# Mutating an antibody against the S4 domain protein YaaA

The target is the bacterial S4 domain protein YaaA.

Target sequence: MKEQRIKIDTEFIKLDQLLKLSNQVSTGGEAKVCILSEEVKVNGEIETRRGKKIRSGDKVEINGELIVVE

Starting antibody Fv, numbered sequentially along each chain: VH: QVQLVQSGAEVKKPGSSVKVSCKASGGTGIMILASWVRQAPGQGLEYLGEVKLKFGAANYNKKFKGRVTITADKSTSTAYMELSSLRSEDTAVYYCARLHPPESRKRKPSAYWGQGTMVTVSS VL: DVVMTQSPLSLPVTLGQPASISCRSSQSLLYYYGDNYLNWFQQRPGQSPRRLIYKASKRDSGVPDRFSGSGSGTDFTLKISRVEAEDVGVYYCMQDRDTPLTFGQGTKLEIK

This is the structural model for those sequences.
Amino acid sequence: MKEQRIKIDTEFIKLDQLLKLSNQVSTGGEAKVCILSEEVKVNGEIETRRGKKIRSGDKVEINGELIVVE
Amino acid sequence: QVQLVQSGAEVKKPGSSVKVSCKASGGTGIMILASWVRQAPGQGLEYLGEVKLKFGAANYNKKFKGRVTITADKSTSTAYMELSSLRSEDTAVYYCARLHPPESRKRKPSAYWGQGTMVTVSS
Amino acid sequence: DVVMTQSPLSLPVTLGQPASISCRSSQSLLYYYGDNYLNWFQQRPGQSPRRLIYKASKRDSGVPDRFSGSGSGTDFTLKISRVEAEDVGVYYCMQDRDTPLTFGQGTKLEIK
Repeated sequence: MKEQRIKIDTEFIKLDQLLKLSNQVSTGGEAKVCILSEEVKVNGEIETRRGKKIRSGDKVEINGELIVVE
Repeated sequence: QVQLVQSGAEVKKPGSSVKVSCKASGGTGIMILASWVRQAPGQGLEYLGEVKLKFGAANYNKKFKGRVTITADKSTSTAYMELSSLRSEDTAVYYCARLHPPESRKRKPSAYWGQGTMVTVSS
Repeated sequence: DVVMTQSPLSLPVTLGQPASISCRSSQSLLYYYGDNYLNWFQQRPGQSPRRLIYKASKRDSGVPDRFSGSGSGTDFTLKISRVEAEDVGVYYCMQDRDTPLTFGQGTKLEIK
């Protein structure tokens, strides 16, 4: 699985914001559709909340790629 | 039922380029990956790369050293694979496929392959 | 690149008998959360490939239950419990743990 590492300076980033930051989607609307359609996993489990707080140490899977949040 | 329909067979001269299309119909989701795989006559399967149909972002097998360009037309759900500087060893059937669809609690995954496009490179 | 090695490369089988195909990877296909990123495809003569198994042991939609996959890490097996005439073709393993995706050489199954 292709891995992308993203550092955050804050306590957390919202899942939809992370997908945009990582260039997995172009818009918030695309992020919302992906998340609600069960196309995104957080720490190995399907996540459907676009506002899910993602923190350092979390892993997000989308489209066969893994985002490692640092 | 999802279908992947590819453009027709092509005969090309060495040094030219070929562009193969792959149209998805009945597709679901926004992040459908279209993968490109080729098979030379009597040989096995070789991965070329993939593209997100609705976003256009592509990943490539580095073996092709930038000879492969994979794109998508978001409005038509169509992926394209272009192979430049053709050589005789590029003679193969080129497939588009949804190789590894994600699991869903609602739907069991199903991989799909196009019918293949024969590309013949001869002088 | 992850090298995938299949054995045997040719597999003649008597109709109605079991068949077993081995696949070995040069690196572990085990990834986060315990999944093995190993797939099995079938290619019947003159047809496009079809996925049979994903994540080493899970059957794709519409695949008969005479097909089963097992293994973990670097060693994987596809089994056909009772070979039927329609099972003639070439079988490929493929890893999707690392980029580029890589296939085994194929195993040609024939009815003898």

Every structure and outcome described here comes from computation, and none has been measured.

## Trial 1: Light Y33Q

Light Y33Q, in CDR-L1, is predicted to impair binding severely relative to the starting antibody, which serves as the first working design. The tyrosine rests against target N43 and G44, both in a loop. With glutamine in its place, the antibody cannot be placed reliably on the target, so there are no new contacts to read.

Glycine has no side chain and leaves its backbone exposed, a surface that a flat aromatic ring can cover well. A thinner, more flexible glutamine probably cannot do the same. The working design keeps light Y33.

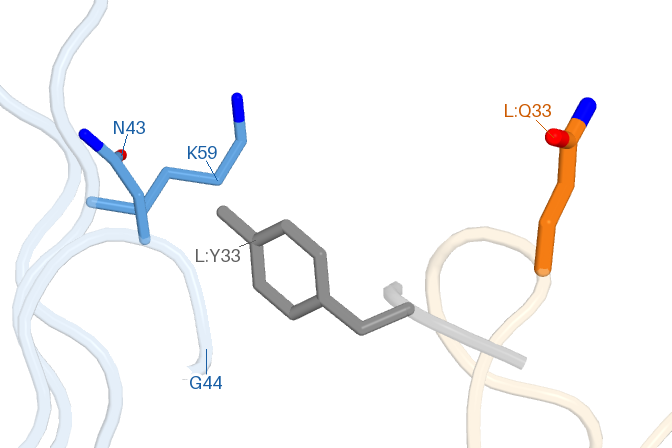
Light Y33Q is overlaid on the earlier design's pose, with the old side chain in gray, the new one in orange and target N43, G44 and K59 in blue. Dashes in these pictures mark polar contacts in a single prediction; the discussion ignores those that don't recur across predictions.

## Trial 2: Light Y33K

With light Y33K at the same position, predicted affinity is far lower. The ring that covers target N43 and G44 is again removed, and again no dependable binding geometry emerges.

Lysine offers length and a positive charge but no broad face. Since a neutral and a charged replacement fare alike, the loss of the tyrosine itself is the likeliest cause. The mutation is dropped.

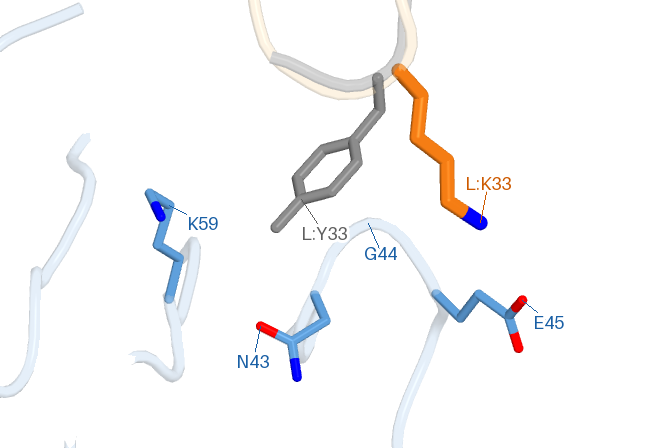
Light Y33K is superimposed on the earlier design's pose beside target N43, G44, E45 and K59.

## Trial 3: Heavy F55K

Heavy F55K, in CDR-H2, is computed to be strongly unfavorable. The phenylalanine lies against target N23 and V25, while the modelled lysine variant is too uncertain to assign contacts.

Target V25 is nonpolar. A lysine pressed against it may have to shed water without gaining an opposite charge in return, which would be costly. Heavy F55 stays in the working design.

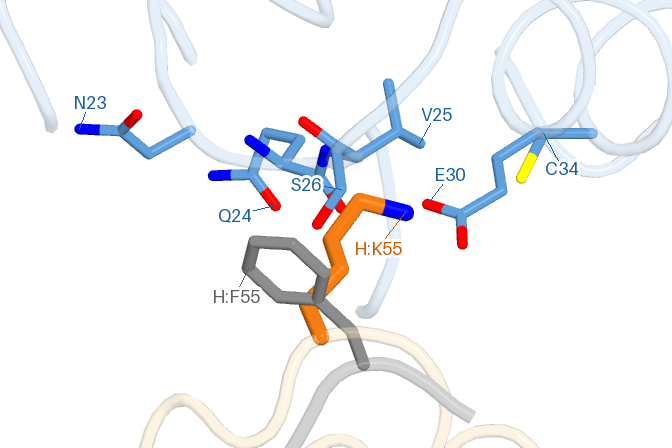
Heavy F55K is laid onto the earlier design's pose near target N23, Q24, V25 and S26.

## Trial 4: Light Y32E

Predicted affinity is much lower for light Y32E, in CDR-L1. The tyrosine leans on target K59 and L66, both in strands, and the variant has no trustworthy pose.

A glutamate might seem a natural partner for target K59. However, it would also sit beside the hydrophobic L66, with the target's acidic E3 nearby, so a negative charge may suit the site as a whole poorly. The working design is unchanged.

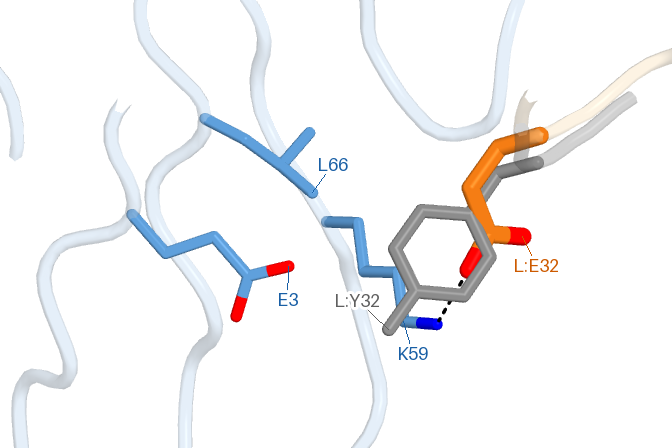
Light Y32E is shown with target E3, K59 and L66.

## Trial 5: Heavy L33Q and light R97Y

Together, heavy L33Q in CDR-H1 and light R97Y in CDR-L3 are predicted to impair binding greatly. In the working design, heavy L33 touches target N63, and the backbone of light R97 forms a hydrogen bond with the backbone of target M1. Where the new side chains would sit cannot be established.

A backbone bond needs no particular side chain, although a bulky ring could disturb the loop that presents it. This trial alone cannot divide the loss between the mutations, and neither is kept.

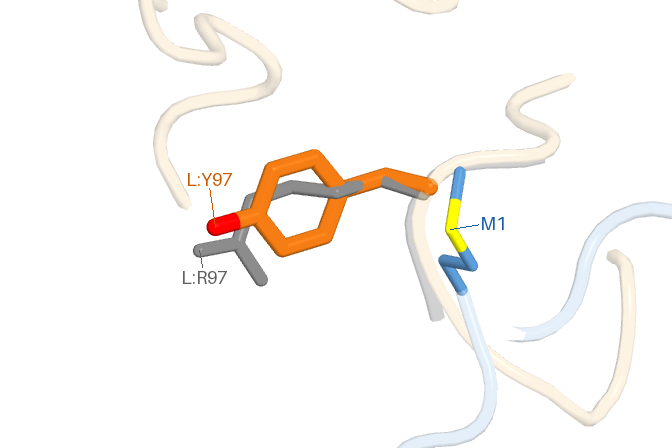
Light R97Y is overlaid on the earlier design's pose next to target M1.

## Trial 6: Heavy K52S and heavy F55H

The CDR-H2 pair heavy K52S and F55H is computed to be highly unfavorable. Heavy K52 donates a hydrogen bond to target Q24 and lies along N63, while heavy F55 meets target N23 and V25. The double mutant yields no reliable complex.

Serine is probably too short to reach the lysine's partners, and histidine brings a more polar ring to the valine. Either change, or both, could be responsible. Both are discarded.

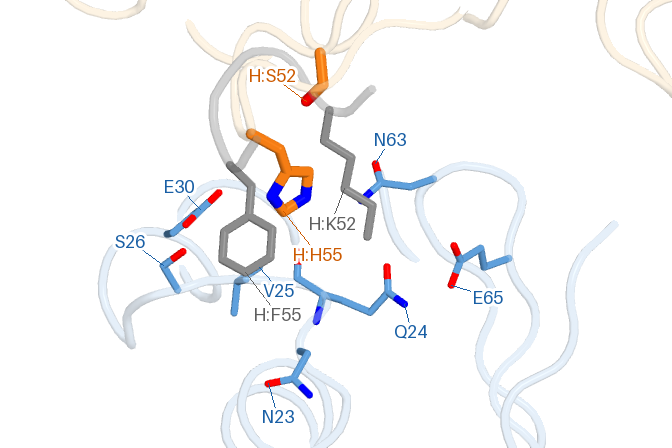
Heavy K52S and F55H appear with target N23, Q24, V25, N63 and E65.

## Trial 7: Light T99E

Light T99E, in CDR-L3, is predicted to improve binding. The threonine has no persistent contact with the target, whereas the longer glutamate reaches target K2. Their opposite charges may help, although the model shows packing rather than a salt bridge.

The heavy chain's contacts shift too. Heavy K54 gains a salt bridge to target E30, heavy F55 meets target Q24, and heavy H100 meets target N63, while heavy K52 loses its hydrogen bond to Q24 and its contact with N63. The gain may therefore be partly indirect. Light E99 joins the working design.

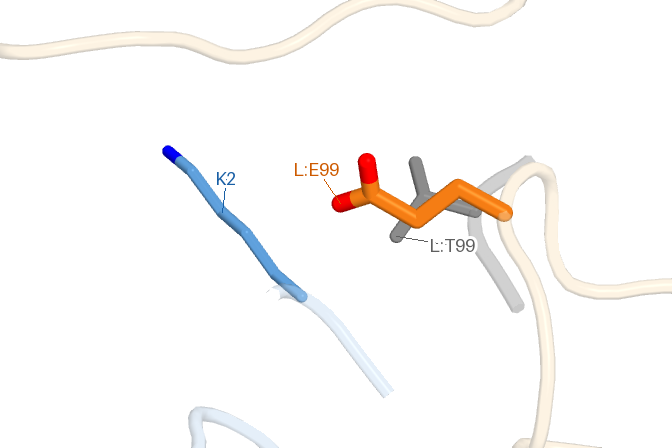
Light T99E is shown beside target K2.

## Trial 8: Heavy K54F

With heavy K54F, in CDR-H2, predicted affinity is far higher. The lysine lies against target E30 and forms a salt bridge with it. Phenylalanine gives up that charge pair but settles against target V25 and the helix residues E30, V33 and C34, and its backbone hydrogen-bonds to target S26.

Nearby, heavy I32 gains contact with target E39, and heavy K52 returns to target Q24 and N63. Heavy I30 leaves target E30, and heavy F55 leaves target Q24 and S26. The valines and cysteine form a nonpolar patch, and covering it is plausibly worth more than a salt bridge that must compete with water. Heavy F54 is carried forward.

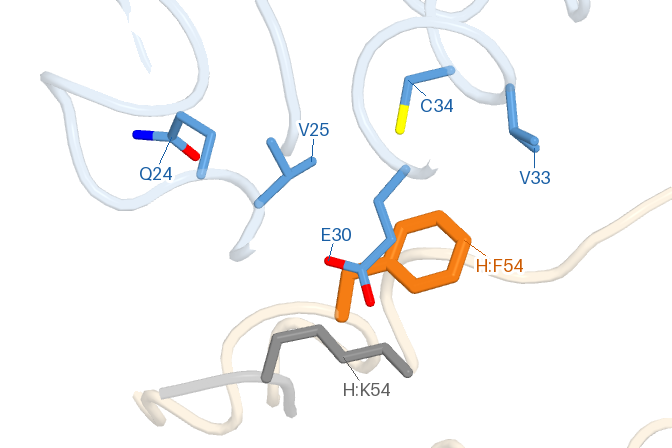
Heavy K54F is drawn among target Q24, V25, E30, V33 and C34.

## Trial 9: Heavy F54N

Heavy F54N, at the same position, is computed to be very unfavorable. Where the ring spans target V25, E30, V33 and C34, asparagine only grazes S26 and E30. Heavy I32 also loses its hold on target C34, E39 and I62. New contacts from heavy M31 to target V25, and from heavy R105 to target E38 and I46, do not make up the difference.

Phenylalanine has now outperformed both a long charged residue and a small polar one, which supports the inference that this patch rewards hydrophobic bulk. The working design retains heavy F54.

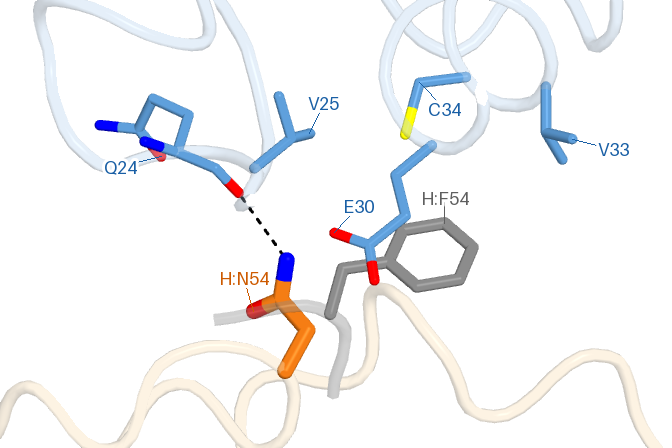
Heavy F54N is shown with target Q24, V25, E30, V33 and C34.

## Trial 10: Heavy F55T and light E99T

Combining heavy F55T in CDR-H2 with the reversion light E99T in CDR-L3 is predicted to improve binding. Heavy T55 keeps the phenylalanine's contact with target V25 but not the one with N23. Light E99 by now only brushes target M1 and K2, and the restored threonine makes no lasting contact.

Elsewhere, light D98 gains a hydrogen bond to the backbone of target M1. Heavy K52 loses its packing against target Q24, and heavy N59 loses a hydrogen bond to target K2.

With heavy F54 already covering target V25, a compact, uncharged neighbor may fit more easily than a second ring. Neither mutation is tested alone in this background, however, so the credit belongs to the pair. Both enter the working design.

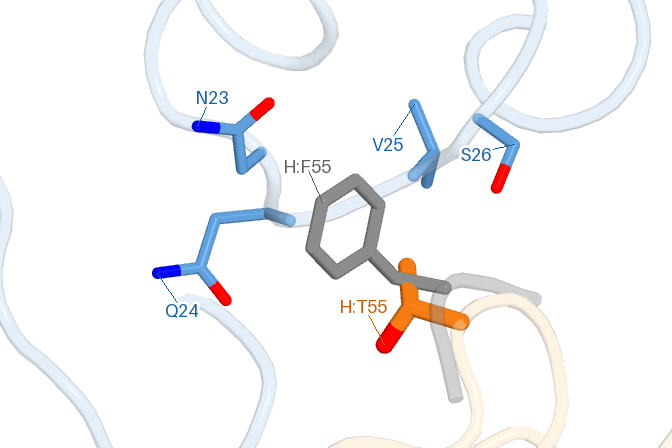
Heavy F55T appears next to target N23, Q24, V25 and S26.

## Trial 11: Light D98F

Predicted affinity is about the same with light D98F, in CDR-L3. The aspartate's hydrogen bond to the backbone of target M1 gives way to a glancing contact between the ring and that residue.

Chain ends are often mobile and exposed to water, which may explain why this bond appears dispensable. The working design keeps light D98.

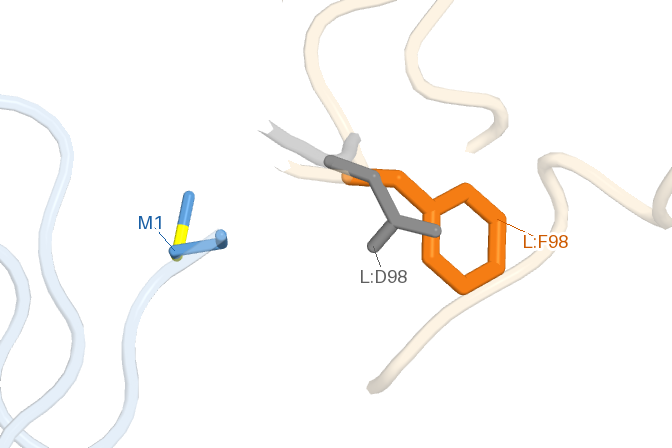
Light D98F is drawn beside target M1.

## Trial 12: Heavy I32W

Heavy I32W, in CDR-H1, is computed to be unfavorable. Isoleucine fits against target C34, E39 and I62. Tryptophan keeps C34 and E39 but exchanges I62 for V33. In addition, heavy F54 loses contact with target C34, and heavy R107 no longer rests on target S37.

The large indole seems to compete for a patch that heavy F54 already occupies. Extra hydrophobic bulk is likely to help only where there is room for it. Heavy I32 is retained.

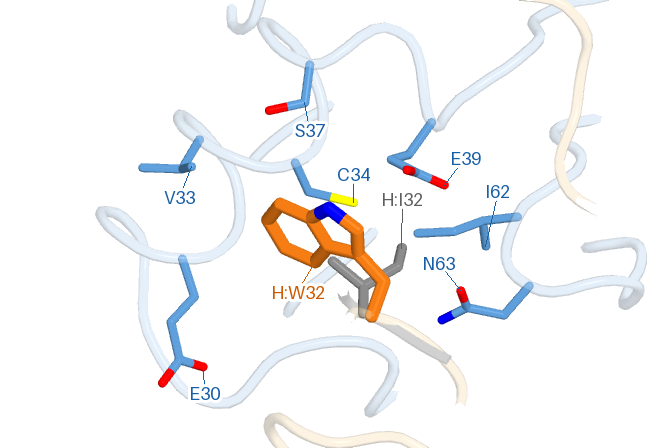
Heavy I32W is shown among target V33, C34, S37, E39 and I62.

## Trial 13: Heavy E50D

Heavy E50D, in CDR-H2, is predicted to leave binding essentially unchanged. The glutamate only just reaches target N63, and the shorter aspartate has no consistent contact with the target.

The charge is preserved and the lost contact is marginal, so there is probably little at stake. The working design stays as it is.

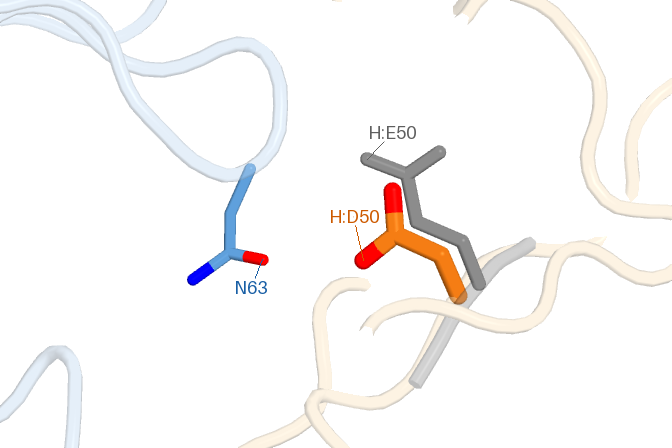
Heavy E50D appears with target N63.

## Trial 14: Heavy R98K and light R97I

Heavy R98K in CDR-H3, paired with light R97I in CDR-L3, is computed to be neutral. The lysine preserves the arginine's salt bridge to target E39, and light I97 preserves the bond between its backbone and that of target M1.

Heavy K106 gains a backbone hydrogen bond to target E38. Meanwhile, heavy R107 stops packing against target S37 and E39, and light D98 loses its bond to target M1. Each mutated position keeps its main interaction, which plausibly accounts for the even result. Neither mutation is adopted.

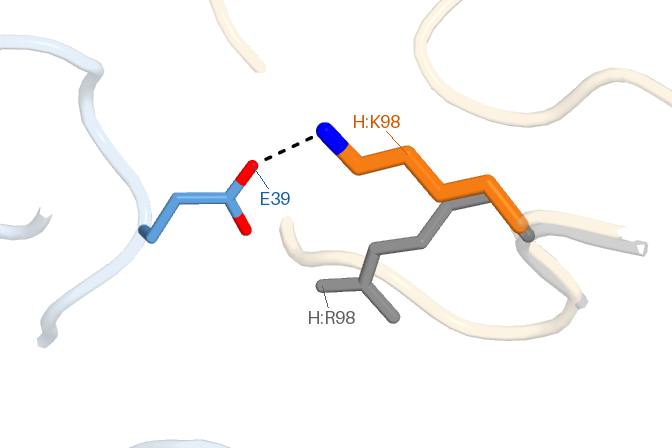
Heavy R98K is shown beside target E39.

## Trial 15: Light Y32Q

Light Y32Q, in CDR-L1, makes little difference to predicted affinity. Like the tyrosine, glutamine lies against target K59 and L66, and it adds a hydrogen bond to K59. Light Y33 switches its hydrogen bond from target N43 to the backbone of G44, while light Y37 loses one to target E61.

Glutamine has nearly the shape of the glutamate in trial 4, so that earlier loss more likely reflects the negative charge than the missing ring, although the working design has changed in between. Light Y32 is kept.

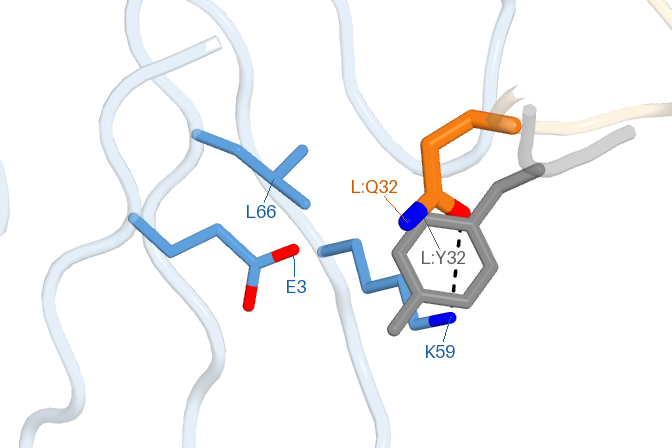
Light Y32Q is drawn with target E3, K59 and L66.

## Trial 16: Heavy L33Q

On its own, heavy L33Q in CDR-H1 is computed to be neither favorable nor unfavorable. Glutamine maintains the leucine's contact with target N63 and adds a hydrogen bond to its backbone. The cost of stripping water from the amide may cancel the value of that bond.

This points to light R97Y, or to the combination, as the source of the loss in trial 5, with the caution that the backgrounds differ. The working design keeps heavy L33.

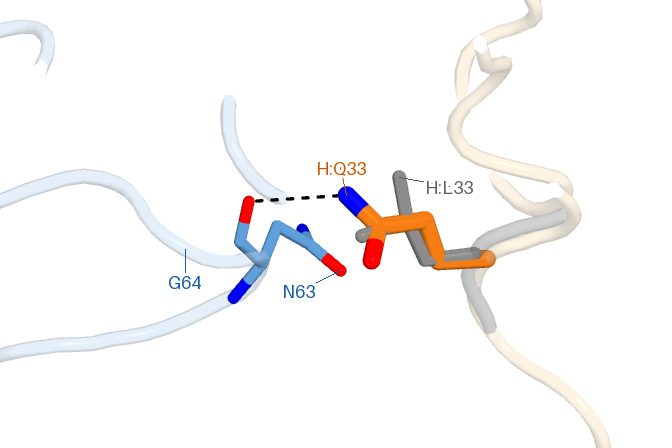
Heavy L33Q appears next to target N63 and G64.

## The resulting design

The best design overall is the working design from trial 10. It differs from the start by heavy K54F and F55T, since light position 99 has returned to threonine. Its predicted affinity is far higher than that of the starting antibody, and its interface is modelled with confidence.

Final sequence: VH: QVQLVQSGAEVKKPGSSVKVSCKASGGTGIMILASWVRQAPGQGLEYLGEVKLFTGAANYNKKFKGRVTITADKSTSTAYMELSSLRSEDTAVYYCARLHPPESRKRKPSAYWGQGTMVTVSS VL: DVVMTQSPLSLPVTLGQPASISCRSSQSLLYYYGDNYLNWFQQRPGQSPRRLIYKASKRDSGVPDRFSGSGSGTDFTLKISRVEAEDVGVYYCMQDRDTPLTFGQGTKLEIK

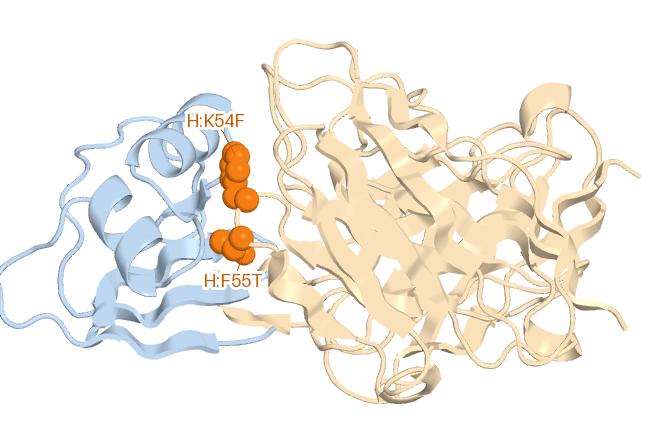
The whole final complex shows the target in pale blue and the antibody in pale orange, with the side chains that differ from the start as orange spheres.

## What this target wants from a binder

The predictions most clearly favor covering the target's nonpolar patch at V25, V33 and C34. Phenylalanine at heavy 54 serves far better there than lysine or asparagine. Its favored neighbors are moderate in size: isoleucine at heavy 32 and, on the evidence of a paired change, threonine at heavy 55. In the light chain, the predictions favor tyrosine at position 33, against the target loop at N43 and G44.

Polar contacts complete the modelled interface. Either arginine or lysine at heavy 98 pairs with target E39, and light 97 holds target M1 through its backbone. Heavy K52, K74, E103 and R107 form salt bridges with target E65, E30, K41 and E39, respectively, though no trial isolates their value. There is some freedom at light 32 and heavy 33, which accept glutamine, and at light 98 and heavy 50, which accept phenylalanine and aspartate, respectively.

The predictions argue against glutamine or lysine at light 33, a negative charge at light 32, a positive charge at heavy 55 and tryptophan at heavy 32. Light R97Y and the pairing of heavy K52S with F55H also call for caution. Overall, they favor well-fitted nonpolar contact, and an added hydrogen bond does not by itself raise predicted affinity.